Target, the Burkholderiales [NiFe]-hydrogenase assembly chaperone HybE: MSLVAARVLALEAAFRRIAATRMAGLPLLQPGLAVQAVGFEPEPEDAGLAWGVLITPWFMNLLRLPLMAENAQRLPEPGVAADWTVGGHAVGCLGAEETLLGPGPLARYALCSLHSPMHHFADQVSALAAAHEVLQLLRPAAAQPLSTAAPVGAPPPSRRGFLFGRGQSPGTP

Starting design, an 81-residue minibinder: MNENTKKIFETIEEFIKRVEDKRIRKAFEEFYSELEKVKNDPKKAKMVSYHFLIQIFAYFNLKEEDNLNVFKKLVFLAEKI

Predicted starting complex, target first:
Amino acid sequence: MSLVAARVLALEAAFRRIAATRMAGLPLLQPGLAVQAVGFEPEPEDAGLAWGVLITPWFMNLLRLPLMAENAQRLPEPGVAADWTVGGHAVGCLGAEETLLGPGPLARYALCSLHSPMHHFADQVSALAAAHEVLQLLRPAAAQPLSTAAPVGAPPPSRRGFLFGRGQSPGTP
Amino acid sequence: MNENTKKIFETIEEFIKRVEDKRIRKAFEEFYSELEKVKNDPKKAKMVSYHFLIQIFAYFNLKEEDNLNVFKKLVFLAEKI
């Protein structure tokens, strides 16, 4: 099993446990959705980090995970916002820590909001389609002179948020 | 303004006075500020409230019971908007 696959399994297990415990029964959940990691792969410019999309019943986020403990120092410190350049886009990300992900520095991650709440997704298929659209936009491409800057599923242009790097797409109207 | 939106503002105001973590306090101050912009539109007020509560929850994953209780109270108030 690859390091990326192992980290993805830990990620899904952690958030499934959160869904079954602290988040259980809350009205902000979209009950038709399940925790699912989508498209995690090593970052092109920093192979010690993996990145991808995490779907949960309450959010869809871009995540960055260290593959090994020493790679965690490449992430923003917990609670600190920073811009992350991916696929030629500046994406506002927030450093975070979840001990269910692993011991010590392996508990570190970073997240960038794509959608929250998730009620506009009727089912897992529609959430997956949105996750794949974001991944297609952010993965390197030879050239995209057509630039569609489409707001659907794309991270919004980064703007200076305070704590959360508020560069997420405005899912409102 | 919806009565539950008013209760959300009141709950945030009270929590900000006692919360010890500066980053959590700042997050709730931002939530308050953004909710104020949409307070008279119930649909937007509800969605903004859910959005900020979901984002703030990421910091409560390993935190004290009081923070989680306030979070849940606000979620149920937002549901009623």
């Amino acid at each position: 099993m690859s390091l990326v696959a192992a980290r993805v399994l830990a990620l899904e297990a952690a958030f499934r446990r959160i869904a079954a415990t602290r988040m259980a029964g809350l009205p902000l959940l979209q009950p038709g959705l399940a925790v699912q990691a989508v498209g995690f792969e090593p970052e092109p410019e920093d192979a010690g980090l993996a990145w991808g999309v995490l779907i949960t019943p309450w959010f869809m986020n871009l995540l960055r995970l260290p593959l090994m403990a020493e790679n965690a120092q490449r992430l923003p410190e917990p609670g600190v916002a920073a811009d992350w350049t991916v696929g030629g886009h500046a994406v506002g990300c927030l450093g975070a820590e979840e001990t269910l992900l692993g011991p010590g520095p392996l508990a570190r991650y970073a997240l960038c909001s794509l959608h929250s709440p998730m009620h506009h997704f009727a089912d897992q298929v529609s959430a997956l389609a949105a996750a794949h659209e974001v991944l297609q936009l952010l993965r390197p491409a030879a050239a995209q002179p057509l630039s569609t800057a489409a707001p659907v599923g794309a991270p919004p242009p980064s703007r200076r948020g305070f704590l959360f790097g508020r560069g997420q797409s405005p899912g409102t109207p | 303004m919806n009565e539950n939106t008013k209760k959300i503002f009141e709950t945030i105001e009270e929590f900000i006075k006692r919360v010890e973590d500066k980053r959590i306090r700042k997050a709730f101050e931002e939530f308050y500020s953004e909710l104020e912009k949409v307070k008279n539109d119930p649909k937007k007020a509800k969605m903004v409230s859910y959005h900020f509560l979901i984002q703030i929850f990421a910091y409560f994953n390993l935190k004290e019971e009081d923070n989680l209780n306030v979070f849940k109270k606000l979620v149920f108030l937002a549901e009623k908007i």

The site is largely hydrophobic, with polar groups mixed in. Binder helix 3 lies against target W58, F59, S116 and P117 and reaches I18, R22 and M23, while helix 4 covers the target loop carrying L26, P27 and L28. Every structure here, and every gain, loss or tie in binding, is a computational estimate rather than a measurement. Each candidate is compared with the reference, the best design so far, whose sequence changes only when a candidate beats it.

We begin with V75W in helix 4, where the valine rests against target P27 and L28. Once it is introduced, the design is predicted to bind far more weakly. The tryptophan touches the same pair, but binder Y50, F71 and F76 lose contact with target L28, M23 and L26, respectively. The large ring probably props its neighbours away from the surface.

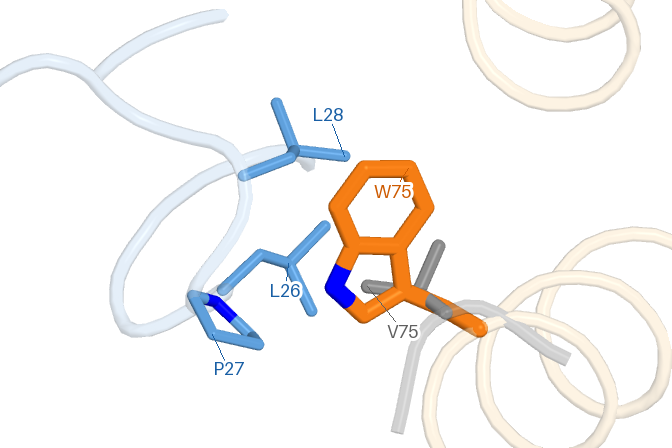
V75W, with the old side chain in gray, the new one in orange and target L26, P27 and L28 in blue. In every panel, a dashed line is a polar contact in that particular model; a bond that most other predictions lack is treated as absent in the text.

F57R replaces a helix 3 ring that nestles among target I18, R22 and M23. This variant's modelled binding falls far below the reference. The arginine keeps R22 and M23 but loses I18, and its positive charge sits close to that of R22. Repulsion and lost hydrophobic packing likely both contribute.

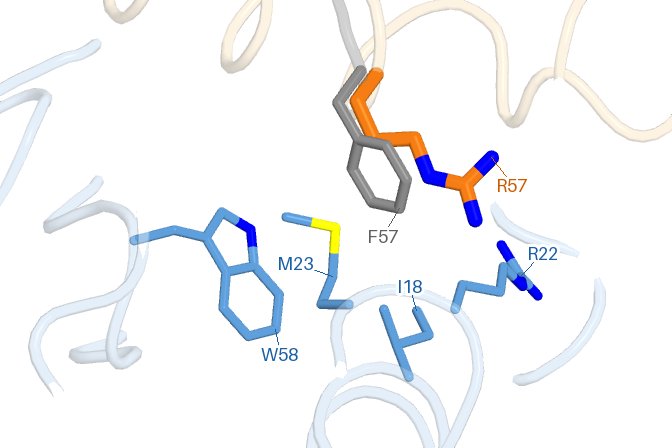
F57R beside target I18, R22, M23 and W58.

F57W offers the same three target residues a larger aromatic ring. The variant shows poorer predicted binding. The tryptophan retains those partners and adds target W58, but the binder shifts on the target, suggesting that the ring does not fit the available space.

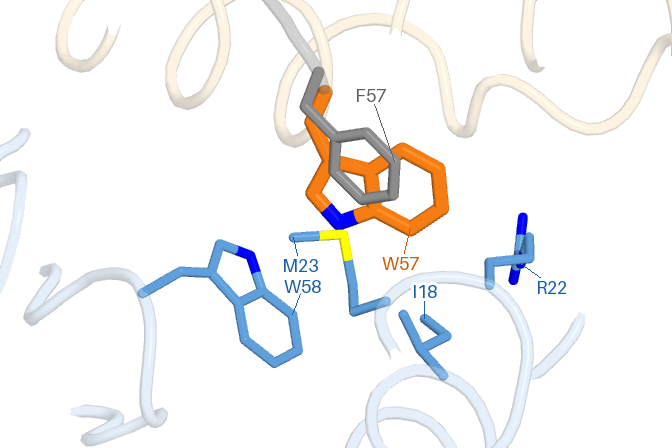
F57W beside target I18, R22, M23 and W58.

L62Y alters a binder loop residue that only grazes target R22. Here, computed binding stays about where it was. The tyrosine just brushes target E97, so neither side chain seems to contribute much.

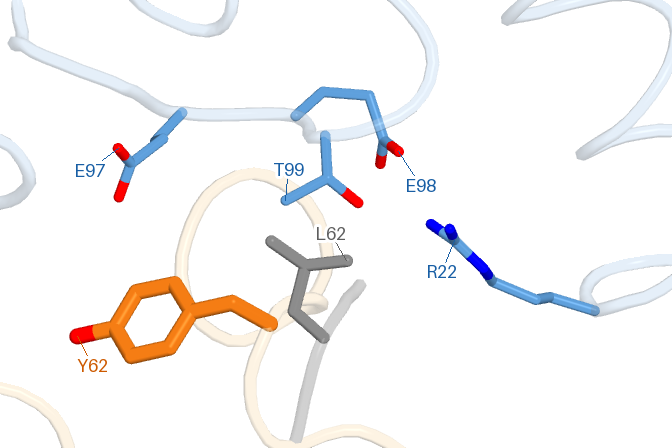
L62Y near target R22, E97, E98 and T99.

H51L removes a helix 3 histidine that hydrogen-bonds to both the side chain and backbone of target S116. With this mutation, the design is expected to bind more weakly. Leucine still touches S116, but its side chain cannot form hydrogen bonds, the likely source of the loss.

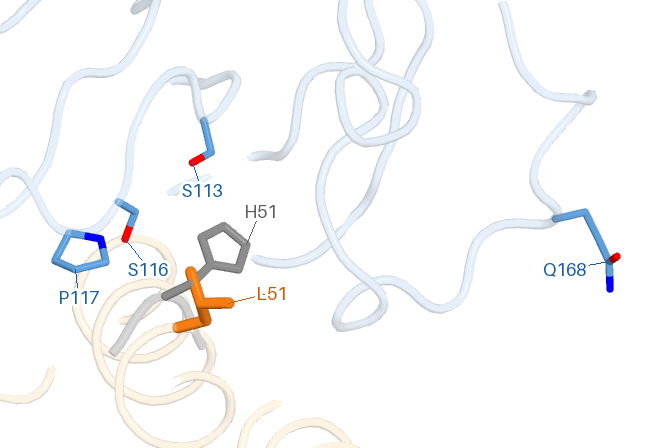
H51L with target S113, S116 and P117.

Y50L changes the adjacent tyrosine, which lies against target L28, P117 and H119. In the prediction, this candidate underperforms the reference. Leucine keeps L28 and P117 but not H119, while binder E79 gains a hydrogen bond to the L28 backbone. A purely aliphatic side chain may suit this partly polar spot poorly.

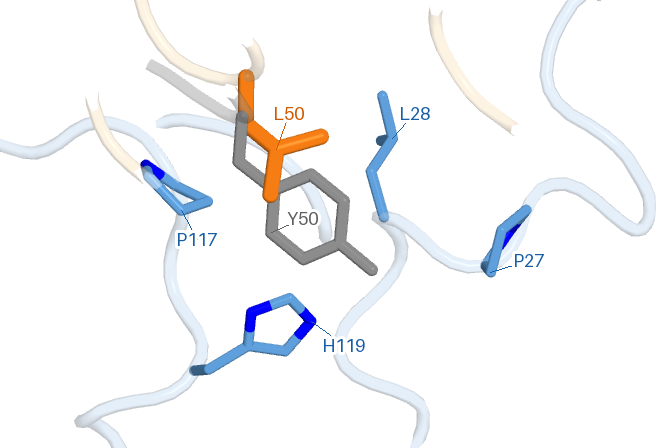
Y50L with target P27, L28, P117 and H119.

F52S replaces a helix 3 phenylalanine that has no consistent contact with the target. The variant shows better predicted binding and becomes the reference. Serine only skims target L163 and F164, but binder E34 now meets F164, and binder H51 and N61 hydrogen-bond to the backbones of target L163 and E97, respectively. Removing the ring may let the target loop around L163 settle closer.

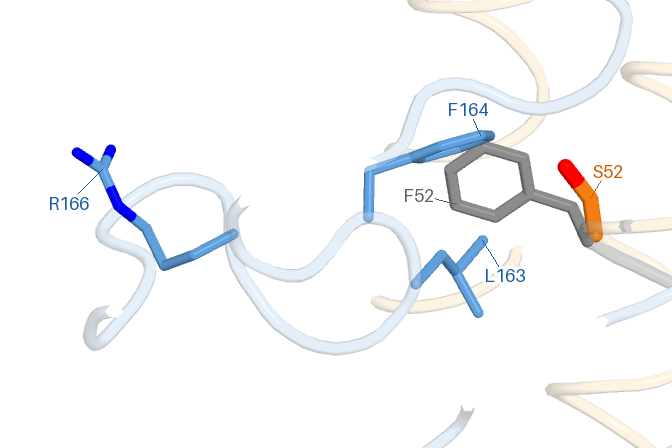
F52S near target L163, F164 and R166.

N61L, made with F52S in place, changes a loop asparagine that hydrogen-bonds to target R22 and the E97 backbone and touches E98. Modelled binding remains roughly where it was. Leucine leans against E97 and E98 without those bonds, so packing may offset the lost polar contacts.

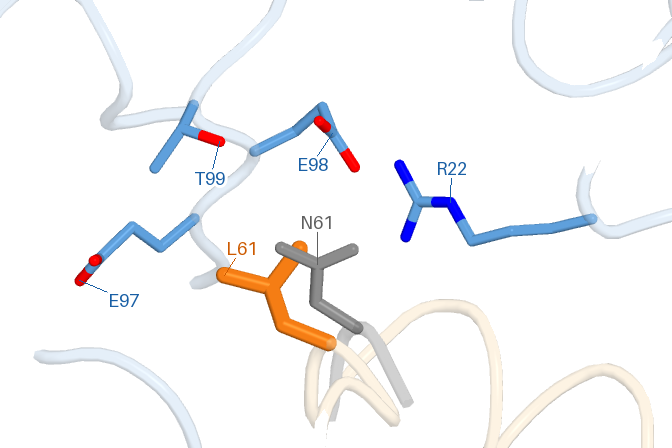
N61L among target R22, E97, E98 and T99.

F57W returns on the F52S background, where the phenylalanine still contacts target I18, R22 and M23. Once it is introduced, predicted binding again weakens. The tryptophan adds target F15 and W58, but both it and binder L68 lose R22. The extra bulk appears to disturb the existing fit.

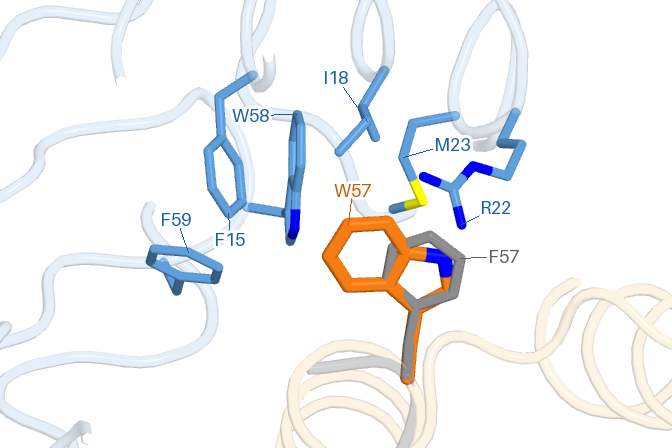
F57W with target F15, I18, R22, M23, W58 and F59.

I54N changes a helix 3 isoleucine surrounded by target L28, W58, F59, S116 and P117. Its computed binding trails the reference. Asparagine hydrogen-bonds to S116 and the W58 backbone but gives up F59 and P117, and binder H51 loses its bond to the S116 backbone. The new bonds probably cannot repay the cost of burying an amide in a hydrophobic pocket.

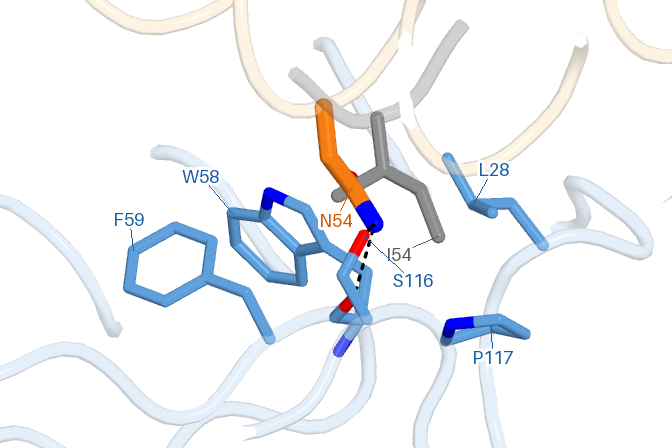
I54N among target L28, W58, F59, S116 and P117.

Y50R revisits the tyrosine that contacts target L28, P117 and H119. The variant shows essentially unchanged predicted binding. Arginine loses L28, keeps P117 and hydrogen-bonds to H119, plausibly an even trade of packing for a polar interaction.

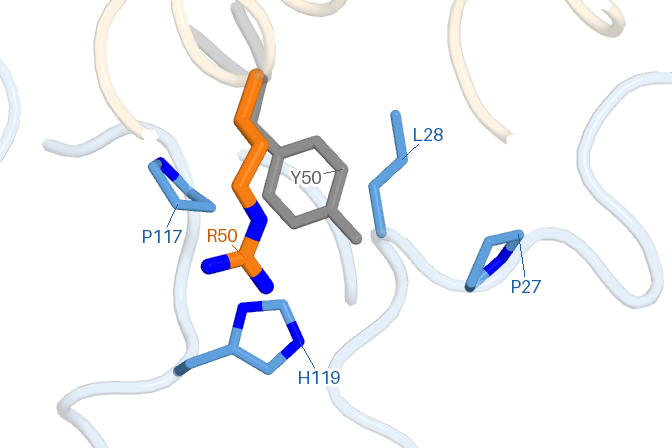
Y50R with target P27, L28, P117 and H119.

E79I replaces a helix 4 glutamate resting on target P27. In this case, modelled binding gets worse. Isoleucine also touches P27, while binder N61 loses its hydrogen bond to the target E97 backbone. The local contacts do not explain the decline.

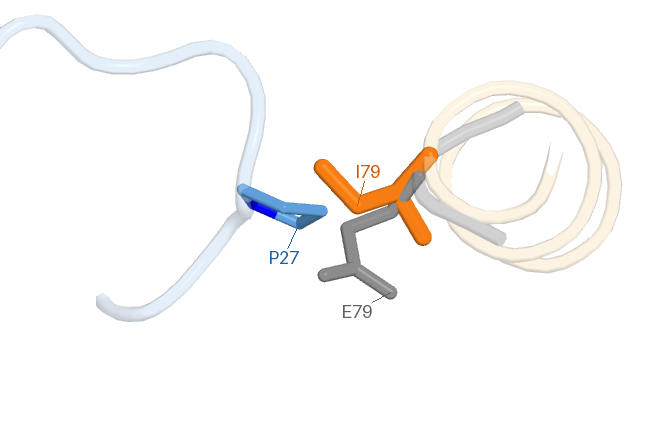
E79I beside target P27.

Y59A trims a helix 3 tyrosine that, in the current reference, contacts target L94, L111 and F162. With it, the design becomes a tighter predicted binder, and F52S+Y59A is the new reference. Alanine keeps L94 and forms a backbone-to-backbone hydrogen bond with target E97. Binder N61 gains a bond to target T99, and the binder L62 backbone gains one to target R22, although binder R23, H51 and N61 lose earlier bonds to the target backbone. The smaller side chain probably lets the two main chains approach each other.

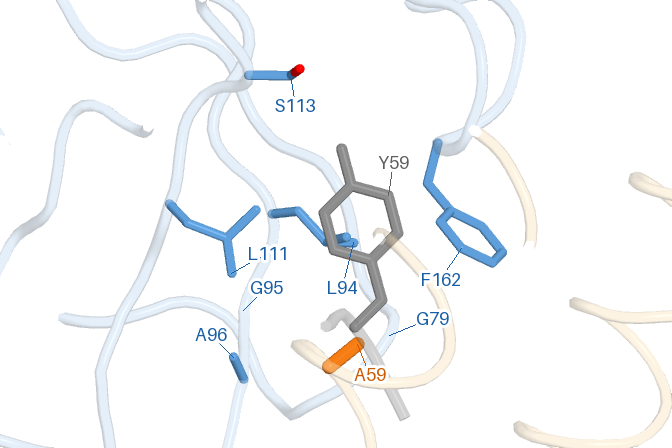
Y59A with target L94, G95, A96, L111 and F162.

E79A, made on this double mutant, shortens the glutamate lying against target P27. Its computed binding parallels the reference. Alanine still reaches P27, suggesting that the charge is dispensable.

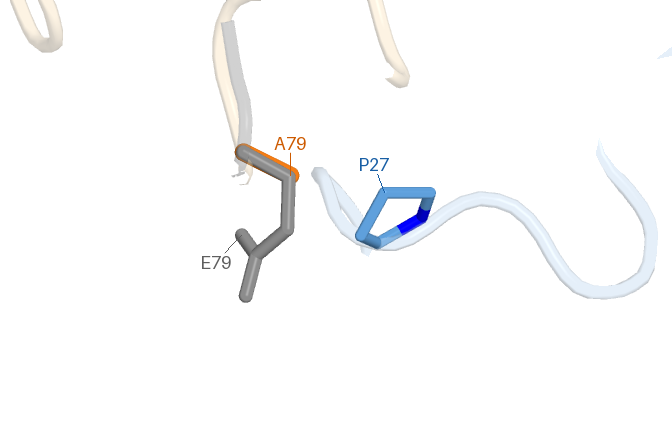
E79A beside target P27.

Y50N puts a small amide where tyrosine touches target L28, P117 and H119. The variant shows about the same predicted binding. Asparagine keeps L28 and P117, binder M47 loses P117, and binder S52 now lies against target L163. Since both asparagine and leucine lose H119, that contact alone cannot explain Y50L. Polarity may matter, though the backgrounds differ.

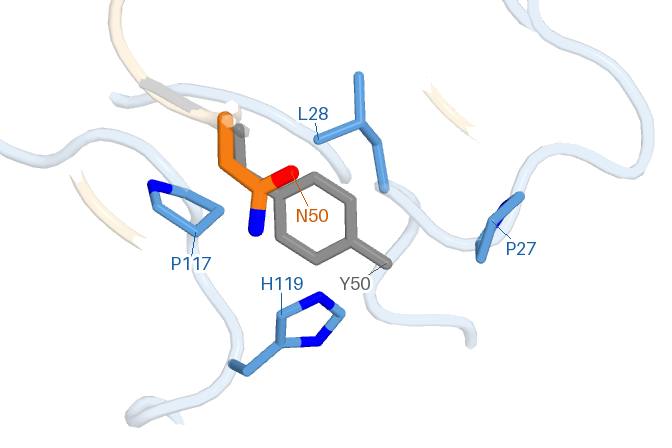
Y50N with target P27, L28, P117 and H119.

V48L enlarges a helix 3 valine that contacts target F164. Here, expected binding holds about steady. Leucine meets the same ring, and its extra carbon apparently adds little.

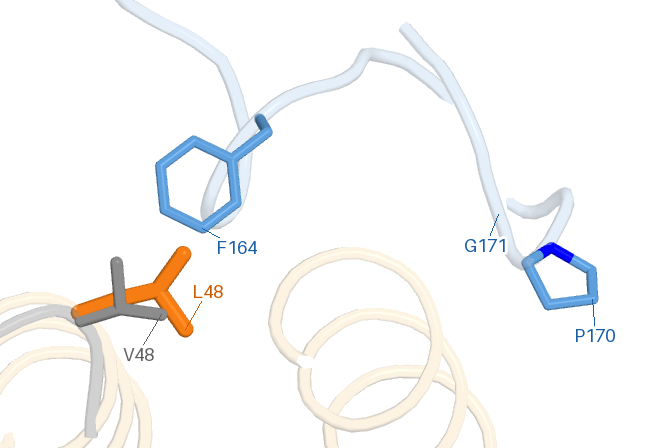
V48L near target F164, P170 and G171.

E79F swaps the glutamate on target P27 for an aromatic ring. Once it is introduced, the design is predicted to bind neither more tightly nor more weakly. Phenylalanine touches P27 and finds no further partner, so there seems to be little to gain from added bulk.

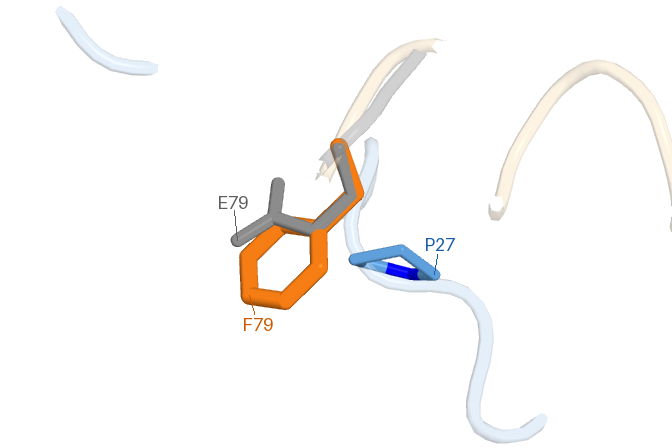
E79F beside target P27.

The best design of the series is F52S+Y59A, predicted to bind far better than the start, with a confidently modelled interface: MNENTKKIFETIEEFIKRVEDKRIRKAFEEFYSELEKVKNDPKKAKMVSYHSLIQIFAAFNLKEEDNLNVFKKLVFLAEKI

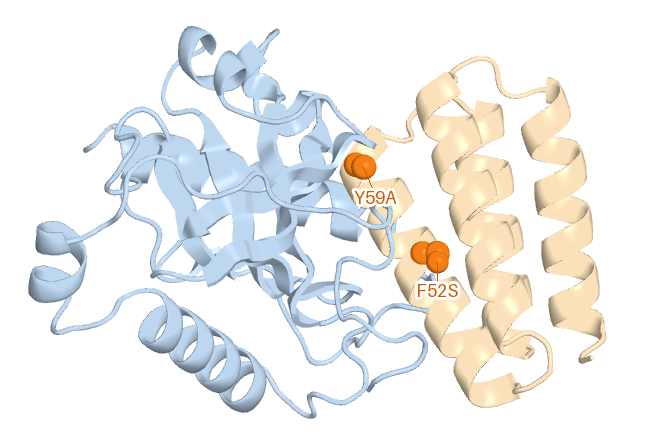
The final complex, with the target in pale blue, the binder in pale orange and the side chains of F52S+Y59A as orange spheres.

The predictions favor a closely fitted hydrophobic core on the binder: an aliphatic I54 against target W58, F59 and P117, a phenyl ring at 57 against target I18, R22 and M23, and a compact V75 on target P27 and L28. Beside this core, they favor a hydrogen-bonding H51 for target S116. Small residues are preferred at binder positions 52 and 59, apparently making room for the target's L163 loop and E97 backbone.

Binder positions 48, 61 and 62 tolerate the replacements tried. Position 50 accepts tyrosine, arginine or asparagine, and position 79 accepts glutamate, alanine or phenylalanine, but Y50L and E79I are disfavored. The main things to avoid, by these predictions, are tryptophan at 75 or 57, a positive charge at 57 next to target R22, a polar residue at 54, and the loss of hydrogen bonding at 51.